Side-chain replacements in a minibinder against UbiX

The target was the bacterial flavin prenyltransferase UbiX: MRIVVAITGASGSIYGYSLIRSLHQLGVEVYIIATGAGENVLGYECGIKLQELEQYGTVLSNTDLFAPVASGSFKTDGMVIIPCSMNTLGAIANGMGDTLLNRAASVVLKERRRLVIVPRETPLHLIHLENMLRLARAGADIVPASPGFYNHPTEIWELVNFMNARVLDAFGIEHPLMKRWGES

The starting design was a 72-residue minibinder: SKEELREIQREFRKENRANKRQVEKLLEYFRENPEASGHYDRDVKFLESLIKYYEDFEKEFDELIDEMIRRA

Predicted structure:
């Protein structure tokens, strides 16, 4: 199984980081893209440099438009954007494709593969919801993340796993360890 | 700590309900003005599913937090 995971500049990079680790542990082939803002938030919130994620999958530059995930001929089982900033949501909803992240999302939608969007924003406003409607009509799954864990993610791993179980469910991935959060 | 978990629960409820209310406002608007929706049946189904998502998520999150507090 092959999944593209993208991290953007919204709060909640712990969700993205934890999901990448879980997918790797479950034997999924992971391709990782981060926006510049996403890389910065990952460092700020989690203390993780982007290159540290290379132990869990293939890290791709968001500027590399020749990467395999930019082509429909490179078969994937889908893509998740976690967390998804409202800027990224709007860009994808309106067909803007000037980065690898945006190109890969466009390919996933065009090929009718699963695209999971995990938006992080409170409160939402009308334009945010309209962008979500556009993506939902295109076949994307909209899975909002809550709450934001800016400063203390390591004390709340059960809560992070609870959120990520919903993402794994969207891909049809079995996750016994996450469902049994109260036992270990 | 129990206090930290309760604070997380309060912040979660606040965020979740604020977003659910915004979805409810748009749903109400489309029901009163069907022509404002680009694809009325699909849009209404999506907004209804999103409202249900927030309701189920709040219930399940509260159950998890209450269990974590009992163990703390």
């Amino acid at each position: 199984m092959r999944i593209v995971v993208a991290i953007t500049g919204a709060s909640g990079s712990i969700y993205g980081y934890s999901l990448i680790r879980s997918l790797h542990q479950l034997g999924v082939e992971v391709y990782i893209i981060a926006t510049g803002a996403g890389e910065n938030v990952l460092g700020y919130e989690c203390g993780i440099k982007l290159q540290e994620l290379e132990q869990y999958g293939t890290v791709l530059s968001n500027t590399d438009l020749f990467a395999p995930v930019a082509s429909g001929s490179f078969k994937t089982d889908g893509m998740v954007i976690i967390p998804c900033s409202m800027n990224t949501l709007g860009a994808i909803a309106n067909g803007m494709g000037d980065t690898l992240l945006n190109r890969a999302a466009s390919v996933v939608l065009k090929e009718r593969r699963r695209l999971v969007i995990v938006p992080r924003e409170t409160p939402l406003h009308l334009i945010h919801l309209e962008n979500m409607l556009r993506l939902a009509r295109a076949g994307a799954d909209i899975v909002p993340a809550s709450p934001g864990f800016y400063n203390h993610p390591t004390e709340i791993w059960e809560l992070v796993n609870f959120m990520n179980a919903r993402v794994l469910d969207a891909f049809g991935i079995e996750h016994p360890l996450m469902k049994r959060w109260g036992e270990s | 700590s129990k206090e930290e978990l309760r604070e997380i629960q309060r912040e979660f409820r606040k965020e979740n309900r604020a977003n659910k209310r915004q979805v409810e406002k748009l749903l109400e608007y489309f029901r009163e003005n069907p022509e404002a929706s680009g694809h009325y049946d699909r849009d209404v189904k999506f907004l209804e599913s999103l409202i249900k998502y927030y309701e189920d998520f709040e219930k399940e999150f509260d159950e998890l937090i209450d269990e974590m507090i009992r163990r703390a």

The binder laid two helices across a site running from the target helix bearing Leu129, Leu133 and Arg137, over the loops around Thr122 and Pro144, to the helix bearing Leu159, Phe162 and Arg166. All structures were predicted, and every statement about binding was inferred from them rather than measured. Each variant made one replacement in the best design so far.

Phe46Leu changed a residue in the binder's second helix whose ring lay against target Met132, Leu133, Ala136 and Ile142. In the prediction, it appeared to compromise binding, and Phe46 stayed. Leucine reached only Leu133 and Ala136, and binder Asp43 lost its contact with Leu133. The smaller side chain probably left this hydrophobic patch underfilled.

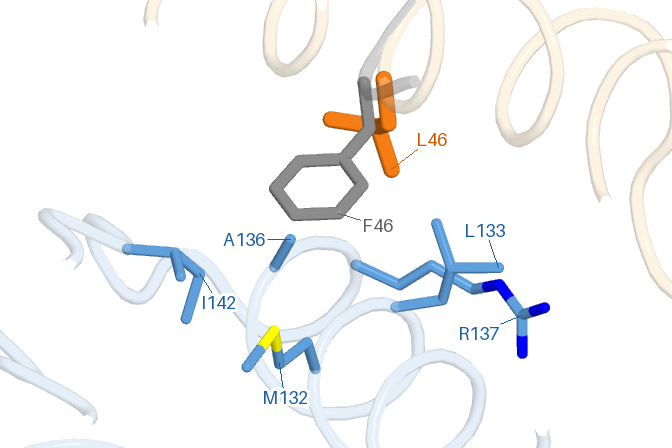
Phe46Leu, with the old side chain in gray, the new one in orange, and target Met132, Leu133, Ala136, Arg137 and Ile142 in blue. The close-ups each come from a single predicted structure, whose polar contacts are dashed; some don't hold up in repeat predictions, and the text doesn't count them.

Arg42Gln, a turn earlier in that helix, replaced an arginine that only grazed target Arg137. It gave an improved predicted affinity and was carried forward. Glutamine settled against Arg137, although binder Val23 lost contact with target Leu129. Removing a positive charge beside the target arginine may have eased repulsion.

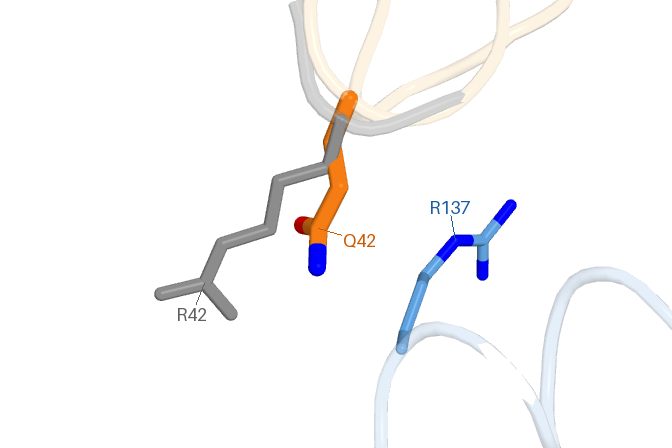
Arg42Gln beside target Arg137.

Glu4Tyr altered a residue early in the binder's first helix that had no consistent contact with the target. Computed affinity improved over the best design so far, and Tyr4 was kept alongside Gln42. The tyrosine hydrogen-bonded to the backbone of target Asn151 and rested on Ile156, while binder Val23 regained target Leu129. A ring tipped with a hydroxyl can serve both kinds of partner, which likely explained the gain.

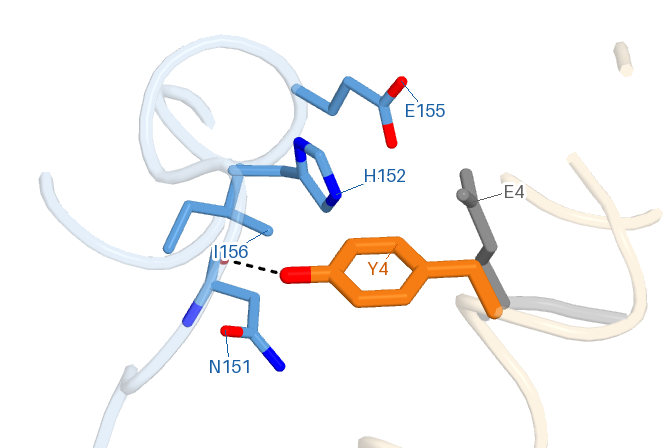
Glu4Tyr with target Asn151, His152, Glu155 and Ile156.

Glu60Ile replaced a second-helix glutamate that touched target Phe162 and formed a salt bridge with Arg166. Incorporating it was predicted to reduce affinity, so Glu60 remained. Isoleucine kept Phe162 and reached target Trp181, and binder Ile65 met target Leu159. The added nonpolar contact apparently did not repay the lost charge pair.

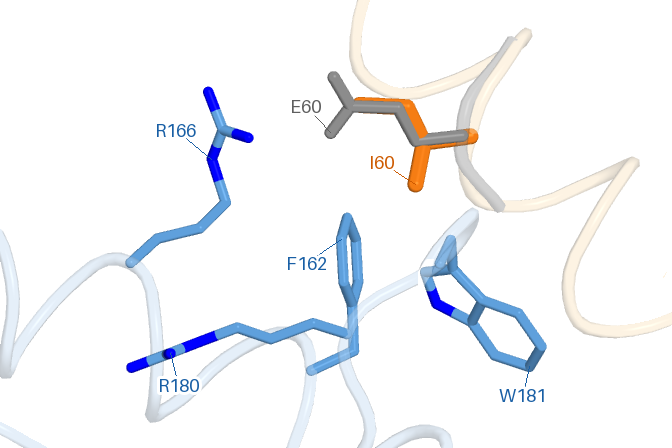
Glu60Ile with target Phe162, Arg166, Arg180 and Trp181.

Leu50Val shortened a second-helix side chain that sat against target Pro144. The modelled binder stuck less tightly, and the replacement was dropped. Valine made no lasting target contact, suggesting that leucine's extra length was needed to reach the proline.

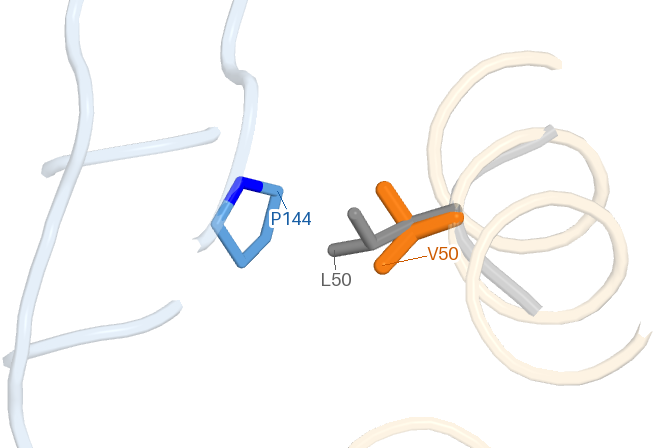
Leu50Val near target Pro144.

Asp43Met replaced a second-helix aspartate that touched target Leu133 and made a salt bridge with Arg137. Judged against the best design so far, the variant's predicted hold was far looser, and Asp43 stayed. Methionine still touched Leu133 but could not pair with the arginine, and binder Phe30 and Leu47 both came away from Leu133. Losing the salt bridge and the surrounding packing together may explain the size of the drop.

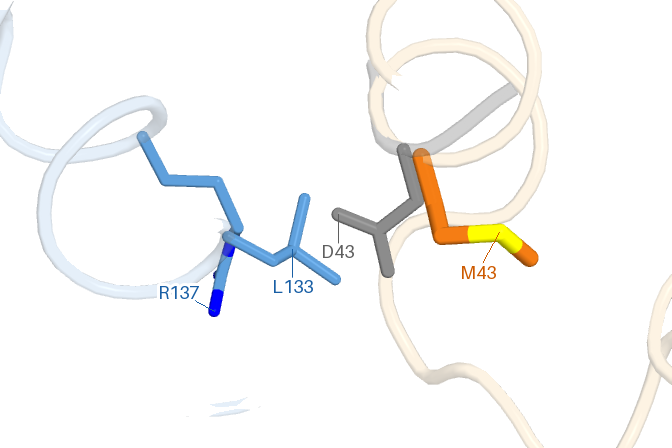
Asp43Met with target Leu133 and Arg137.

Ser1Gly removed the side chain at the binder's amino terminus, which just brushed target Glu155. It appeared neutral for predicted binding and was not adopted. Glycine had no stable contact, and the serine had probably contributed little.

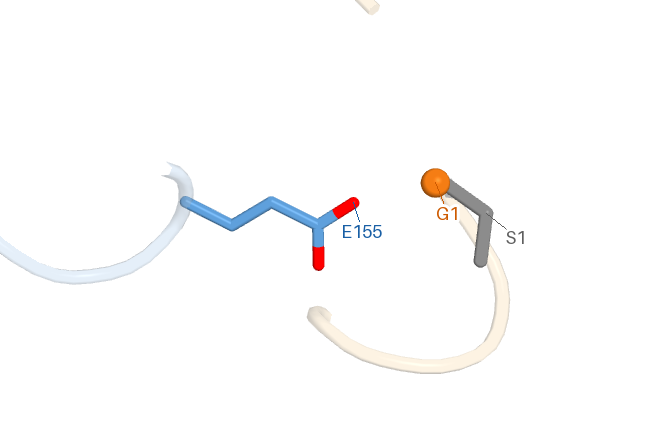
Ser1Gly near target Glu155.

Gln42Glu put a negative charge where the binder's glutamine lay against target Arg137. Predicted affinity was essentially conserved, and Gln42 was retained. Glutamate only skimmed Arg137 and formed no salt bridge, while binder Glu15 picked up target Pro147. Since glutamine and glutamate fared alike, the earlier gain here more likely came from removing arginine than from glutamine's particular contact.

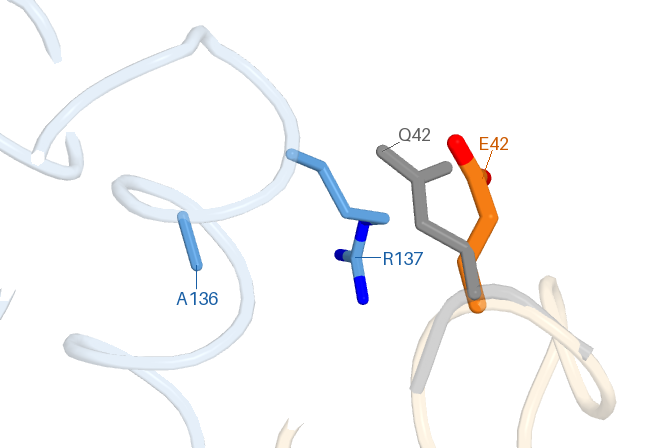
Gln42Glu with target Ala136 and Arg137.

Asp43Asn exchanged the binder aspartate that touched target Leu133 and paired with Arg137 for an uncharged amide of similar size. Computed affinity declined relative to the best design so far, which kept its aspartate. Asparagine held on to Leu133 and hydrogen-bonded to Arg137, and binder Glu15 gained target Pro147. Taken with the methionine result, this suggested that the charge itself mattered and that a neutral hydrogen bond was only a partial substitute.

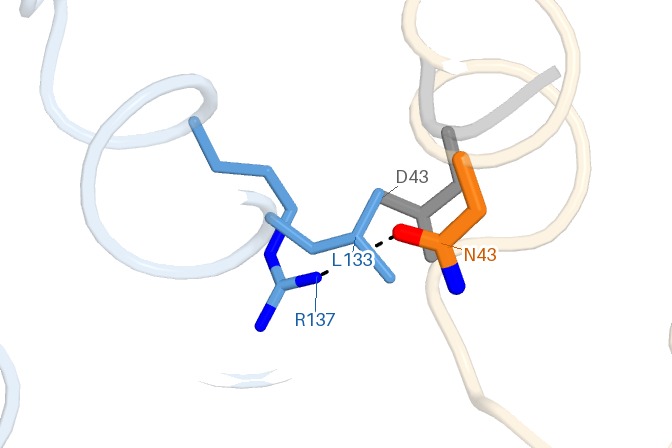
Asp43Asn with target Leu133 and Arg137.

Leu26Ser placed a small polar residue in the first helix, where leucine had contacted target Leu126 and Leu129. It was predicted to leave affinity about the same and was not carried forward. Serine hardly reached either leucine, but binder Phe30 gained target Leu126, which may have compensated. Farther away, binder Glu15 met target Pro147 and binder Ile65 met target Leu159.

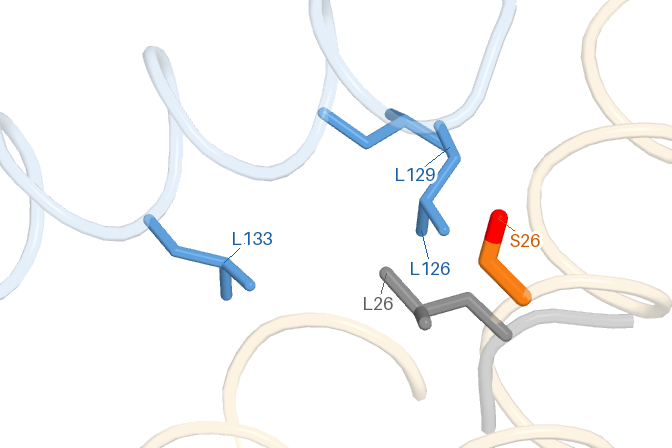
Leu26Ser with target Leu126, Leu129 and Leu133.

Phe61Gln replaced a second-helix ring that rested on target Pro147, Leu159 and Phe162. In the model, the binder stuck much as before, and Phe61 stayed. Glutamine kept only Phe162. Binder Ile8 lost target Leu159, and binder Glu15 lost its hydrogen bond to target Ser146. New contacts from binder Phe12 to target Tyr150 and from binder Ile65 to target Leu159 possibly offset these losses.

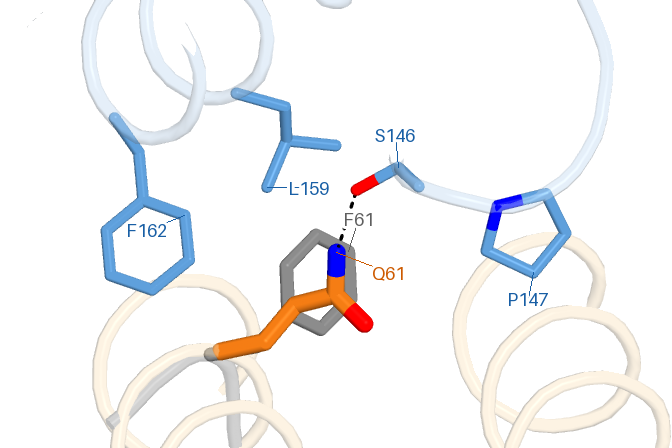
Phe61Gln with target Ser146, Pro147, Leu159 and Phe162.

Phe61Met swapped the same ring, with the same target partners, for a flexible nonpolar chain. The expected hold was neither firmer nor looser, so the best design so far was unchanged. Methionine touched target Leu159 and Phe162 but not Pro147, and binder Ile65 again took over from Ile8 at Leu159. The ring's contact with the proline seemed dispensable.

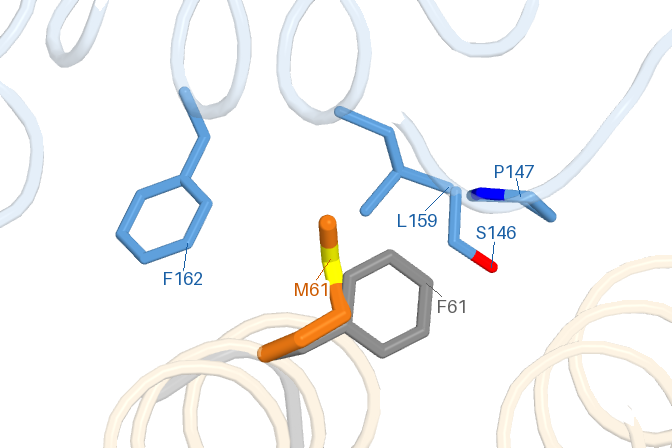
Phe61Met with target Ser146, Pro147, Leu159 and Phe162.

Glu15Lys reversed the charge of a first-helix residue that formed a salt bridge with target Arg120, touched Thr122 and hydrogen-bonded to Ser146. The computed effect on binding appeared neutral, and Glu15 was kept. Lysine lost both polar interactions and lay against Thr122 and Pro147. Binder Asn19 added packing against Thr122, while binder Phe61 left Pro147. The contacts did not explain why the reversal was tolerated.

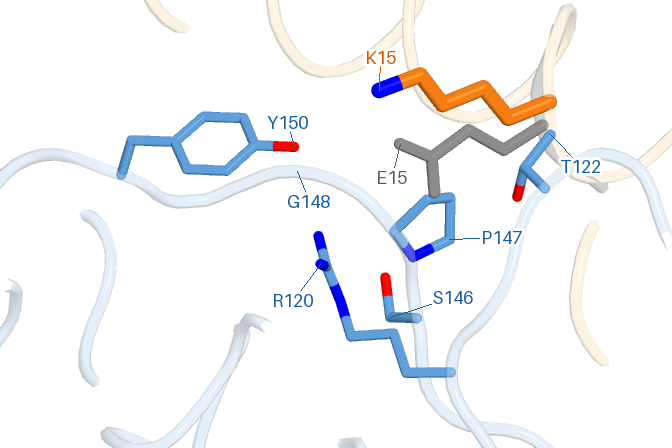
Glu15Lys with target Arg120, Thr122, Ser146 and Pro147 among the surrounding residues.

Phe61Leu put a branched aliphatic side chain in place of the binder ring on target Pro147, Leu159 and Phe162. It gave a roughly conserved predicted affinity and was not adopted. Leucine touched only Phe162, binder Ile65 gained target Leu159, and binder Phe12 lost target Ser146. Ile65 reached Leu159 in every variant at position 61, which may account for the tolerance there.

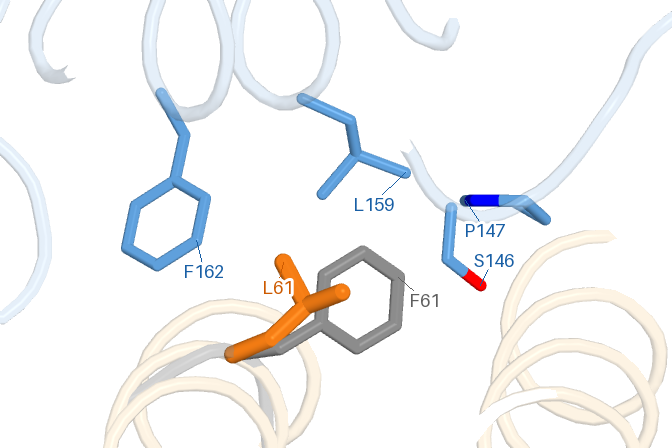
Phe61Leu with target Ser146, Pro147, Leu159 and Phe162.

Asn19Ile replaced a first-helix asparagine that hydrogen-bonded to target Thr122 and to the backbone of Glu121 and Leu124, while also leaning on Leu124. Computed affinity fell far below that of the best design so far, and Asn19 stayed. Isoleucine kept only the packing against Leu124. Binder Glu15 also lost its hydrogen bond to target Ser146, and binder Val23 lost target Leu129. An amide can both donate and accept hydrogen bonds, whereas isoleucine probably covered the loop's polar groups without satisfying them.

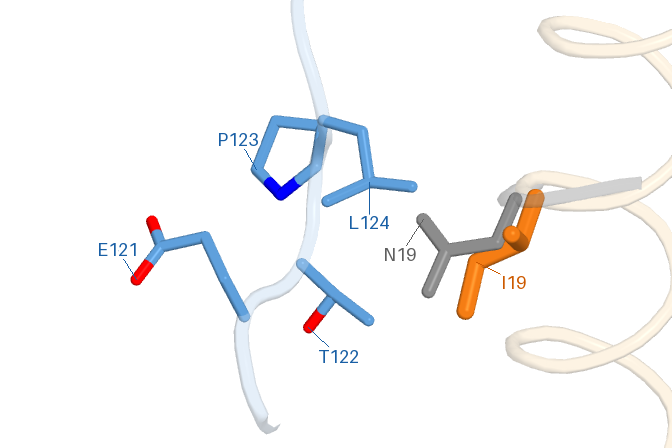
Asn19Ile with target Glu121, Thr122, Pro123 and Leu124.

The best design overall carried Arg42Gln and Glu4Tyr. Its interface was modelled with confidence, and it was predicted to bind far better than the starting design.

Its sequence was: SKEYLREIQREFRKENRANKRQVEKLLEYFRENPEASGHYDQDVKFLESLIKYYEDFEKEFDELIDEMIRRA

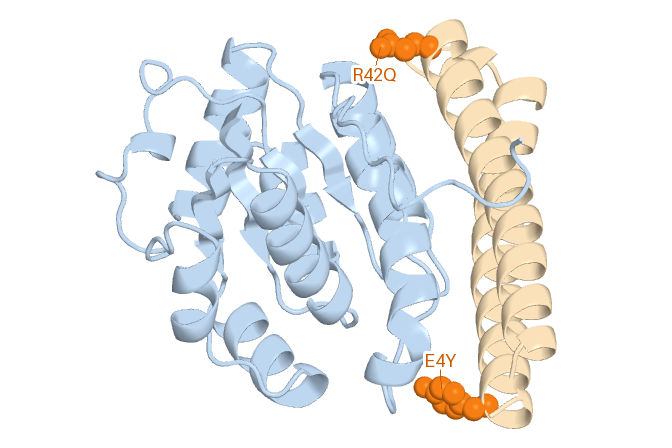
The final complex, with the target in pale blue, the binder in pale orange, and binder Tyr4 and Gln42 as orange spheres.

For this target, the predictions favored polar anchors set among hydrophobic side chains of adequate size. The clearest anchors were binder Asn19, an amide bonded to the target loop from Glu121 to Leu124, and binder Asp43, an acid paired with target Arg137, followed by binder Glu60 opposite target Arg166. For packing, they favored an aromatic ring at binder position 46 over the patch around target Leu133, and leucine's reach at position 50 toward target Pro144. At the edges, they preferred tyrosine at position 4, reaching target Asn151 and Ile156, and glutamine or glutamate rather than arginine at position 42.

The predictions argued against making those anchors nonpolar, neutralizing Asp43, or shrinking Phe46 or Leu50. Binder positions 1, 15, 26 and 61 tolerated the single replacements tried, so a salt bridge or a well-packed ring in the model did not by itself mark a residue as necessary.